Shaping a minibinder for a Clostridium phosphotransferase IIB subunit

The binder covers a surface of loops and helices on the lactose/cellobiose-specific IIB subunit of a Clostridium phosphotransferase system, where hydrophobic side chains mingle with polar and positively charged ones. It is an 82-residue minibinder that meets this surface with an N-terminal loop and two helices. All structures and binding effects described here are computed predictions, not measurements.

Target sequence: MKIVLVCLNGMSTGDLVNKMNKISIEKNLDLDITGVGYTDIVKEIDGASVILLGPQVKHYIRKVREMAEPKEIPVQIIDHITYGMRNADKVIDLALNIAKK

Starting binder sequence: QPESFFEFYDEEEMREFIESMSEEDAKEVMRFMLRVLEKFNLSDEKLEKAYRFQDFMFKQFGRRLEKYYRRAYRLLKRLLRR

Predicted structure:
């Protein structure tokens, strides 16, 4: 299952992605977690099961959904508390709840 | 990790995080900030980052959140005192 996490740039997602990868290994979830900036979404969208937007890029939600809708990829914004805490467990739960089946 | 909530990759990331908030988001985040400051023993470095975060919150939302700023400032001043 491929999760695309979007924020201002790929480096700003690094800590959260690392925490999510650790949980994926610990729980045997076999997740492919990729962090990118908005301009690089096109490079990662193919094969994505879900796209999650950090709050800093929530104003791009409509444009991201336009890219994702033809591929039936759900798009959701991560709330400020979850994102700011780097609450990786909760982000994974969100992804699993909304990912295309 | 509540203790790292106020740590951002750079100032642009912090500014955009704050600017993306609705007024209700900001109230929730300020209430969360107060809980973190009360429940966790943050280092001086992290307390200074929390101070900067609150300063940007004030610049964005102004007096609409004044009671939260006053409580946070009072608490931060106490915690930074040796």
């Amino acid at each position: 299952m491929k999760i695309v996490l979007v924020c201002l740039n790929g480096m700003s997602t690094g800590d959260l992605v690392n925490k999510m990868n650790k949980i994926s290994i610990e729980k045997n979830l076999d997740l492919d977690i990729t962090g990118v900036g908005y301009t690089d979404i096109v490079k990662e969208i193919d094969g994505a099961s879900v796209i999650l937007l950090g709050p800093q890029v929530k104003h791009y939600i409509r444009k991201v959904r336009e890219m994702a809708e033809p591929k039936e990829i759900p798009v959701q914004i991560i709330d400020h508390i979850t994102y700011g805490m780097r609450n990786a467990d909760k982000v994974i739960d969100l992804a699993l709840n909304i990912a295309k089946k | 990790q509540p203790e790292s909530f106020f740590e951002f990759y750079d100032e642009e990331e912090m500014r955009e995080f704050i600017e993306s908030m609705s007024e209700e988001d900001a109230k929730e985040v300020m209430r969360f900030m107060l809980r973190v400051l009360e429940k966790f023993n943050l280092s001086d470095e992290k307390l200074e980052k929390a101070y900067r975060f609150q300063d940007f919150m004030f610049k964005q939302f102004g007096r609409r959140l004044e009671k939260y700023y006053r409580r946070a400032y009072r608490l931060l001043k106490r915690l930074l005192r040796r």

Substitutions are always in the binder, and each mutant is built on and compared with the best design so far, initially the starting sequence.

Problem: In the binder's N-terminal loop, Ser4 grazes target Arg86, while in its first helix the backbone of Glu13 hydrogen-bonds to target Gln56. Is S4T/E13S predicted to leave binding intact?

Solution: No, it greatly impairs predicted binding and is dropped. Thr4 only brushes target Gly84 and Arg86, and Ser13 has no lasting contact. Losing the bond to Gln56 may be the cause, but the two substitutions cannot be judged separately.

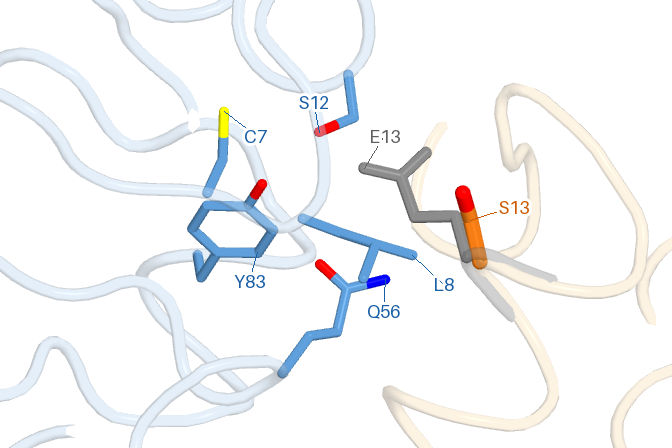
E13S near target Leu8, Ser12 and Gln56, with the old side chain gray, the new one orange and target residues blue. The close-ups each come from a single predicted structure, whose polar contacts are dashed; the discussion ignores those that don't recur across predictions.

Problem: Binder Ser20, in the first helix, hydrogen-bonds to target His80 and the backbone of Pro55. It also rests against target Lys58 and bonds to it through its own backbone. Is the S20N mutant a stronger binder in the model?

Solution: No, it is predicted to be far weaker, and no reliable bound arrangement emerges. Asparagine can also form hydrogen bonds, but its larger amide probably does not fit where the small hydroxyl does. Ser20 stays.

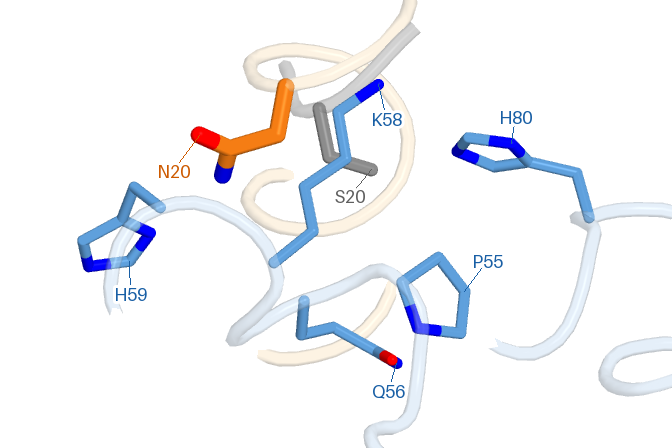
S20N overlaid on the earlier pose, near target Pro55, Lys58 and His80.

Problem: Near Ser20 and its hydrogen bonds, binder Asp25 in the second helix forms a salt bridge with target Lys58 and touches His80. Would S20Q/D25Y be expected to lose grip on the target?

Solution: Yes, its predicted grip loosens sharply, and it cannot be placed with confidence. Glutamine may crowd the serine's site, and tyrosine lacks the charge to pair with Lys58. Either could be enough, and neither is kept.

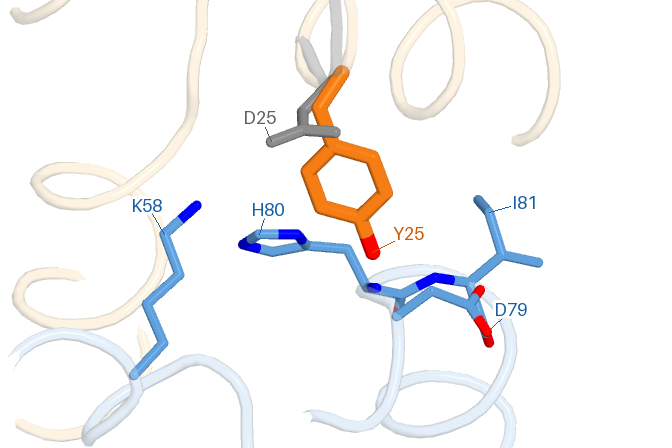
D25Y overlaid on the earlier pose, near target Lys58, Asp79, His80 and Ile81.

Problem: Binder Phe5, in the N-terminal loop, lies against target Ile81, Gly84 and Met85. Is predicted binding worse or better with F5T?

Solution: Much worse, with no dependable model of the complex. A short, partly polar threonine probably cannot cover this hydrophobic patch as a broad ring does. Phe5 stays.

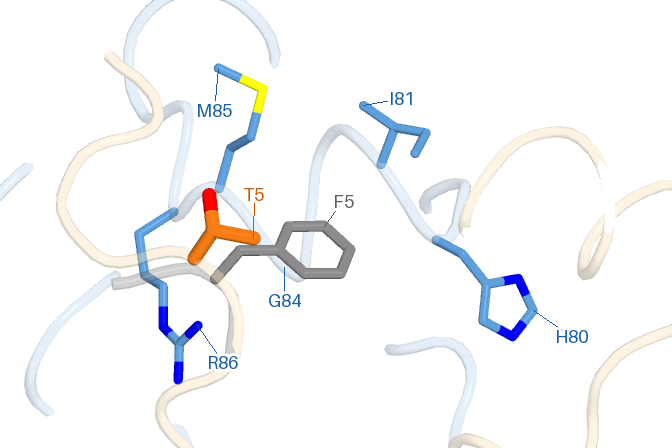
F5T overlaid on the earlier pose, near target Ile81, Gly84 and Met85.

Problem: Binder Gln1 makes a backbone-to-backbone hydrogen bond with target Met85, part of the patch under Phe5. Does Q1M/F5K leave modelled binding intact?

Solution: No, predicted binding suffers badly, the placement becomes uncertain, and the mutant is discarded. Lysine brings a positive charge to a greasy patch near target Arg86. That makes F5K the likelier cause, though Q1M is not tested alone.

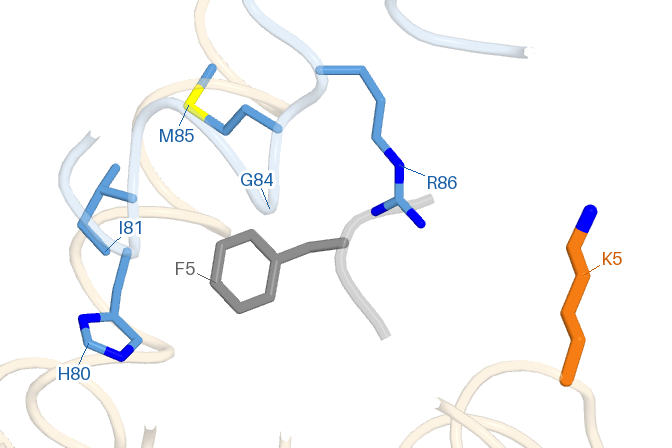
F5K overlaid on the earlier pose, near target Ile81, Met85 and Arg86.

Problem: Binder Glu7, also in the loop, hydrogen-bonds through its backbone to target Arg86. Is the E7D mutant predicted to bind more strongly than the best design so far?

Solution: No, it is predicted to be weaker, so Glu7 stays. Asp7 keeps the same bond and charge, and binder Val29 even gains a contact with target Ile81. The contacts do not explain the decline.

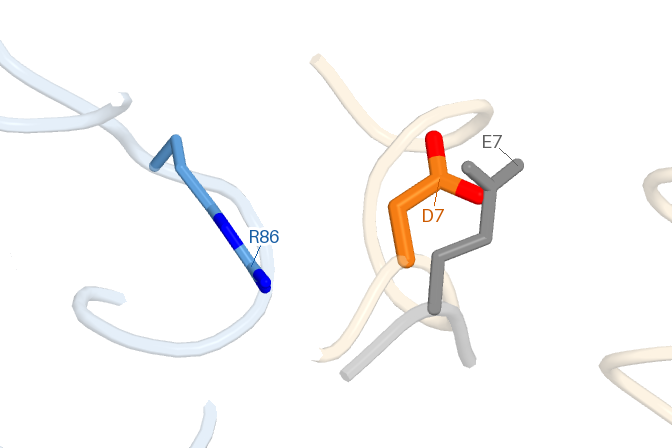
E7D beside target Arg86.

Problem: Binder Phe5 spans target Ile81, Gly84 and Met85, while Glu12 in the first helix only skims target Leu8. Would F5M/E12D lose grip in the model?

Solution: Yes, its predicted grip loosens, and it is set aside. Met5 reaches only Met85, and Asp12 has no consistent partner. Binder Phe6 now meets target Gly84 and Glu13 bonds to the backbone of target Ser12, but binder Gln1 and Pro2 let go of Met85, and Glu16 of target Gln56. Methionine seems an incomplete stand-in for the ring, although E12D may contribute.

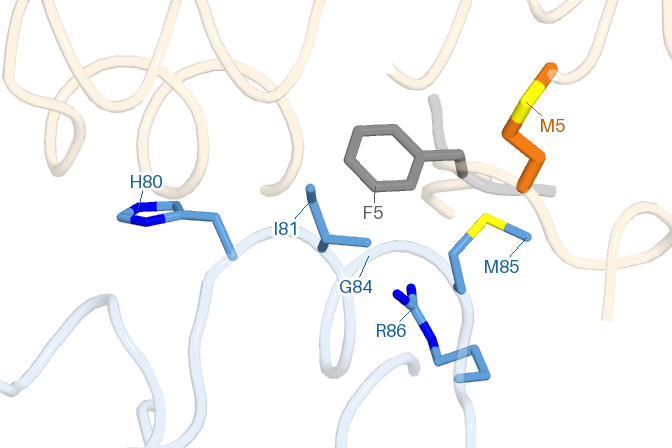
F5M near target Ile81, Gly84 and Met85.

Problem: Binder Phe17, in the first helix, nestles among target Pro55, Gln56, His80, Tyr83 and Gly84, with its backbone bonded to His80. Is computed binding worse or better with F17E?

Solution: Far worse, and the binder adopts a different pose. Glu17 touches and hydrogen-bonds to target His80 and Ile81, but sits against the like-charged Asp79. The pocket that holds the ring probably cannot accommodate a carboxylate. Phe17 stays.

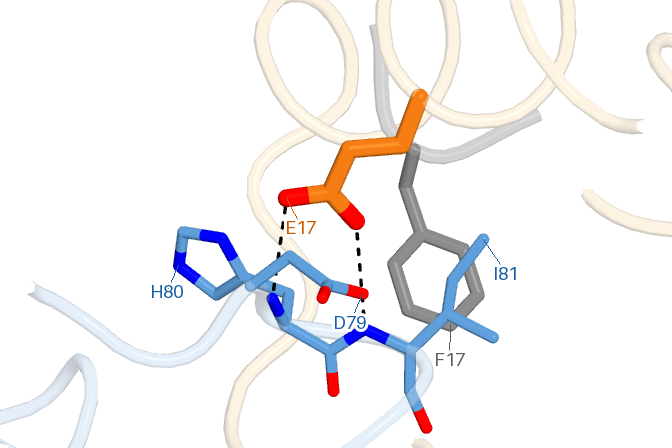
F17E near target Asp79, His80 and Ile81, with the old binder overlaid on the new pose.

Problem: Binder Phe17 occupies that pocket, and Asp25 pairs with target Lys58 beside His80. Is binding expected to survive F17H/D25L intact?

Solution: No, predicted binding falls steeply, with no trustworthy pose, so both are rejected. Histidine is smaller and more polar than phenylalanine, and leucine cannot make a salt bridge. How the loss divides between them is unknown.

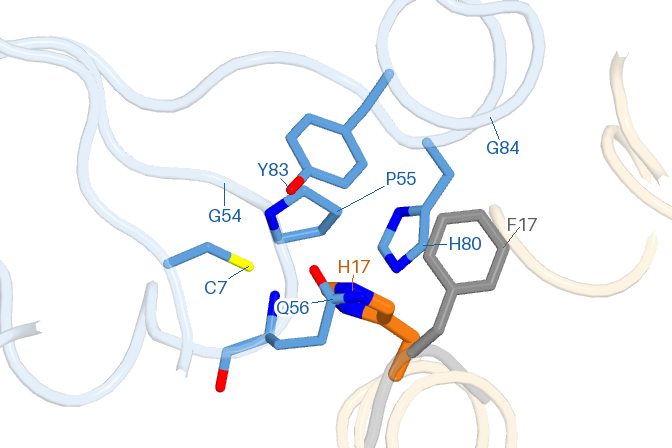
F17H overlaid on the earlier pose, near target Pro55, Gln56, His80 and Tyr83.

Problem: Binder Gln1 holds target Met85 through the backbone, and Asp25 contacts target Lys58 and His80. Is Q1S/D25E a stronger predicted binder than the best design so far?

Solution: Yes, it is predicted to be stronger and becomes the best design so far. Ser1 keeps the backbone bond, and Glu25 keeps the salt bridge while leaving His80. Binder Glu13 now touches target Ser12 and hydrogen-bonds to it and to Gln56. The longer acid may let the binder settle more favorably, but neither substitution can take sole credit.

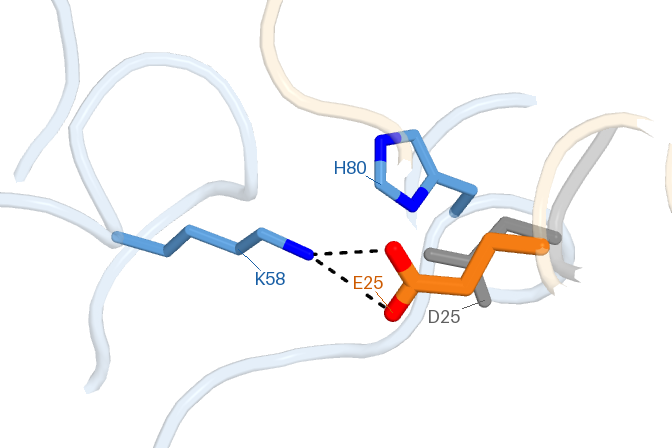
D25E near target Lys58 and His80.

Problem: Binder Tyr9, in the loop before the first helix, leans on target Met11. If Y9P were made, would the modelled grip loosen?

Solution: Yes, it loosens, so Tyr9 stays. Pro9 merely grazes target Ser12, and binder Glu13 loses its hold on that serine. Proline lacks tyrosine's reach and restricts the backbone, which may also displace the neighboring helix.

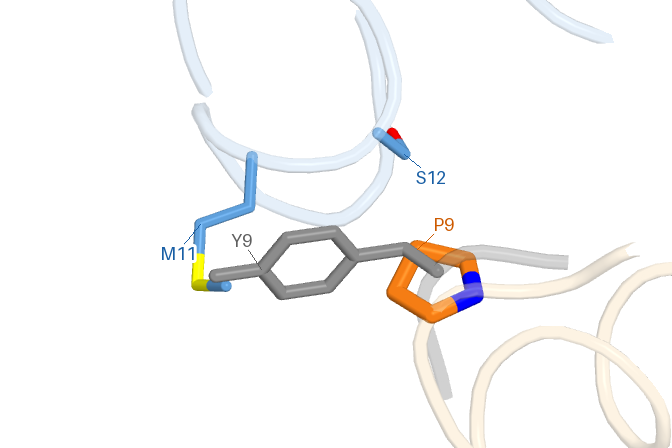
Y9P near target Met11 and Ser12.

Problem: Binder Phe17 sits in the pocket by target Pro55 and Tyr83, and Phe32 in the second helix covers target Ile81 and Met85. Is predicted binding worse or better with F17L/F32L?

Solution: Much worse, with no convincing bound structure, and both rings are retained. Leucine is hydrophobic too, so the size or flat shape of phenylalanine probably matters at one or both positions.

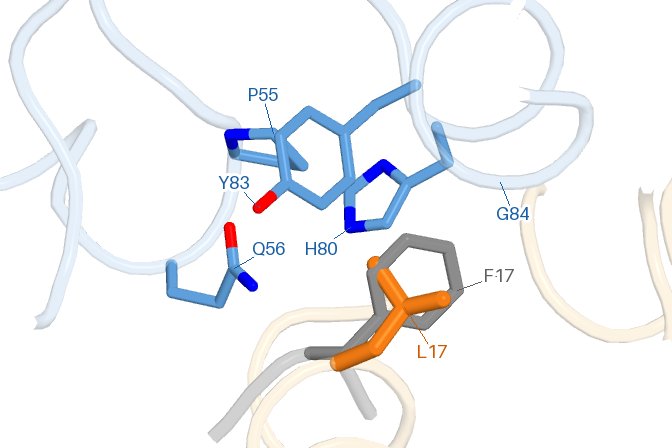
F17L near target Pro55, Gln56, His80, Tyr83 and Gly84.

Problem: Binder Met21, in the loop between the first two helices, rests on target His80. Does M21T leave computed binding intact?

Solution: No, it severely impairs predicted binding and is dropped. Thr21 still touches His80 and even adds a hydrogen bond to it, but binder Glu13 loses contact with target Leu8 and a hydrogen bond to Gln56. The short, branched side chain may shift how the first helix sits.

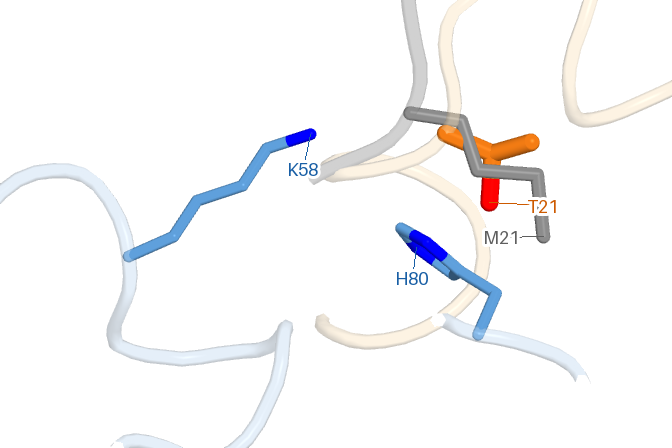
M21T near target Lys58 and His80.

Problem: Binder Glu16, in the first helix, lies against target Leu8 and Gln56. Is the E16M mutant expected to be a stronger binder?

Solution: Yes, it is predicted to be stronger, and it takes over as the best design so far. Met16 touches the same residues. The likely gain is chemical fit: a flexible nonpolar chain suits Leu8 and avoids the cost of partly burying an unpaired charge.

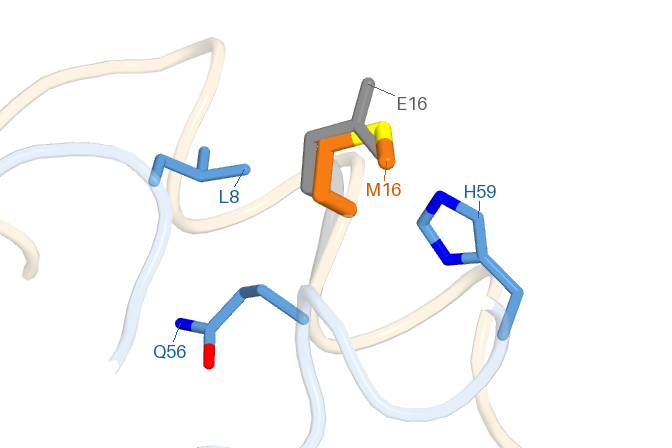
E16M near target Leu8, Gln56 and His59.

Problem: In this design, the backbone of binder Ser4 hydrogen-bonds to target Arg86, and Tyr9 touches target Met11 and Ser12. Would S4D/Y9P be predicted to lose grip?

Solution: Yes, its predicted grip loosens, and it is not kept. Asp4 preserves the backbone bond, but Pro9 has no stable contact. Binder Glu13 loses its packing against Ser12 and its backbone bond to target Gln56, and binder Ser20 no longer rests on target Lys58. The earlier Y9P result points to the proline.

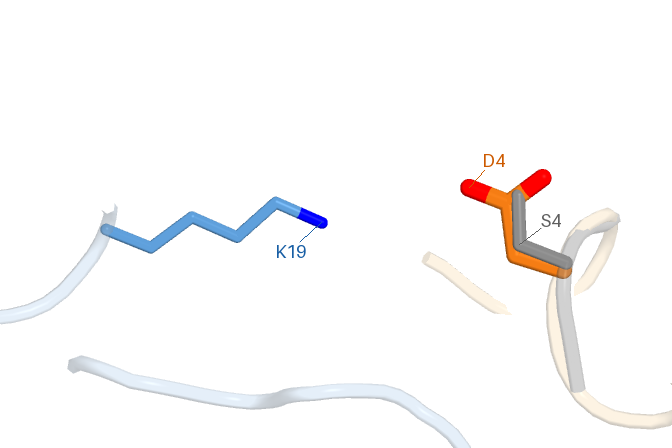
S4D with target Lys19.

Problem: Binder Ser4 reaches target Arg86 through its backbone. Is modelled binding worse or better with S4D alone?

Solution: Neither; it is essentially unchanged, and Ser4 stays. Asp4 makes the same bond, which needs no particular side chain. This supports Y9P as the source of the previous mutant's loss.

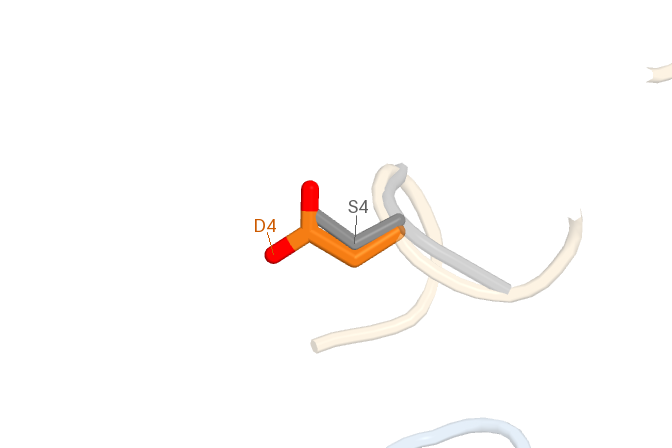
S4D, with no target residue close enough to be drawn.

The best design overall carries Q1S/E16M/D25E. It has a confidently modelled interface and is predicted to bind better than the starting design.

Final binder sequence: SPESFFEFYDEEEMRMFIESMSEEEAKEVMRFMLRVLEKFNLSDEKLEKAYRFQDFMFKQFGRRLEKYYRRAYRLLKRLLRR

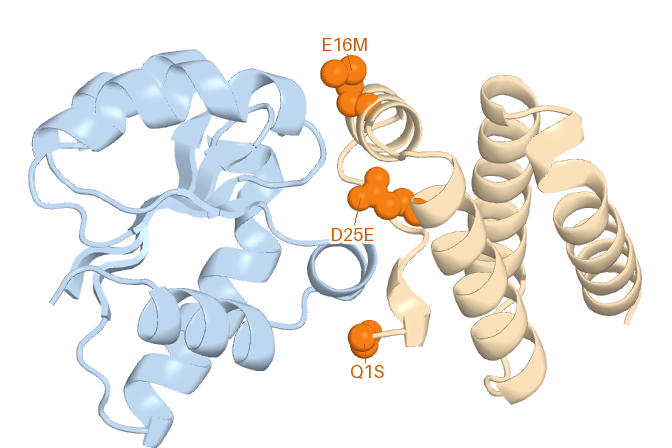
The final complex, with the target pale blue, the binder pale orange and side chains that differ from the start as orange spheres.

On this target, the predictions favor large hydrophobic side chains at several sites: binder Phe17 in the pocket by target Pro55, His80 and Tyr83, Phe5 and Phe32 over target Ile81 and Met85, and Tyr9 against target Met11. The evidence for Phe32 comes only from a double mutant. They also favor methionine at binder position 16, against target Leu8, and at position 21, against target His80.

The preferred polar contacts are a small serine at binder position 20, an acid at 25 facing target Lys58, and Glu13 bonding to target Ser12 and Gln56, though 13 and 25 are never varied alone. The N-terminal loop adds backbone bonds to target Met85 and Arg86, with aspartate tolerated at position 4 but glutamate preferred at 7. The predictions argue against shrinking or charging the aromatic residues, enlarging Ser20, putting proline at position 9, or trading Met21 for threonine, even though that adds a hydrogen bond.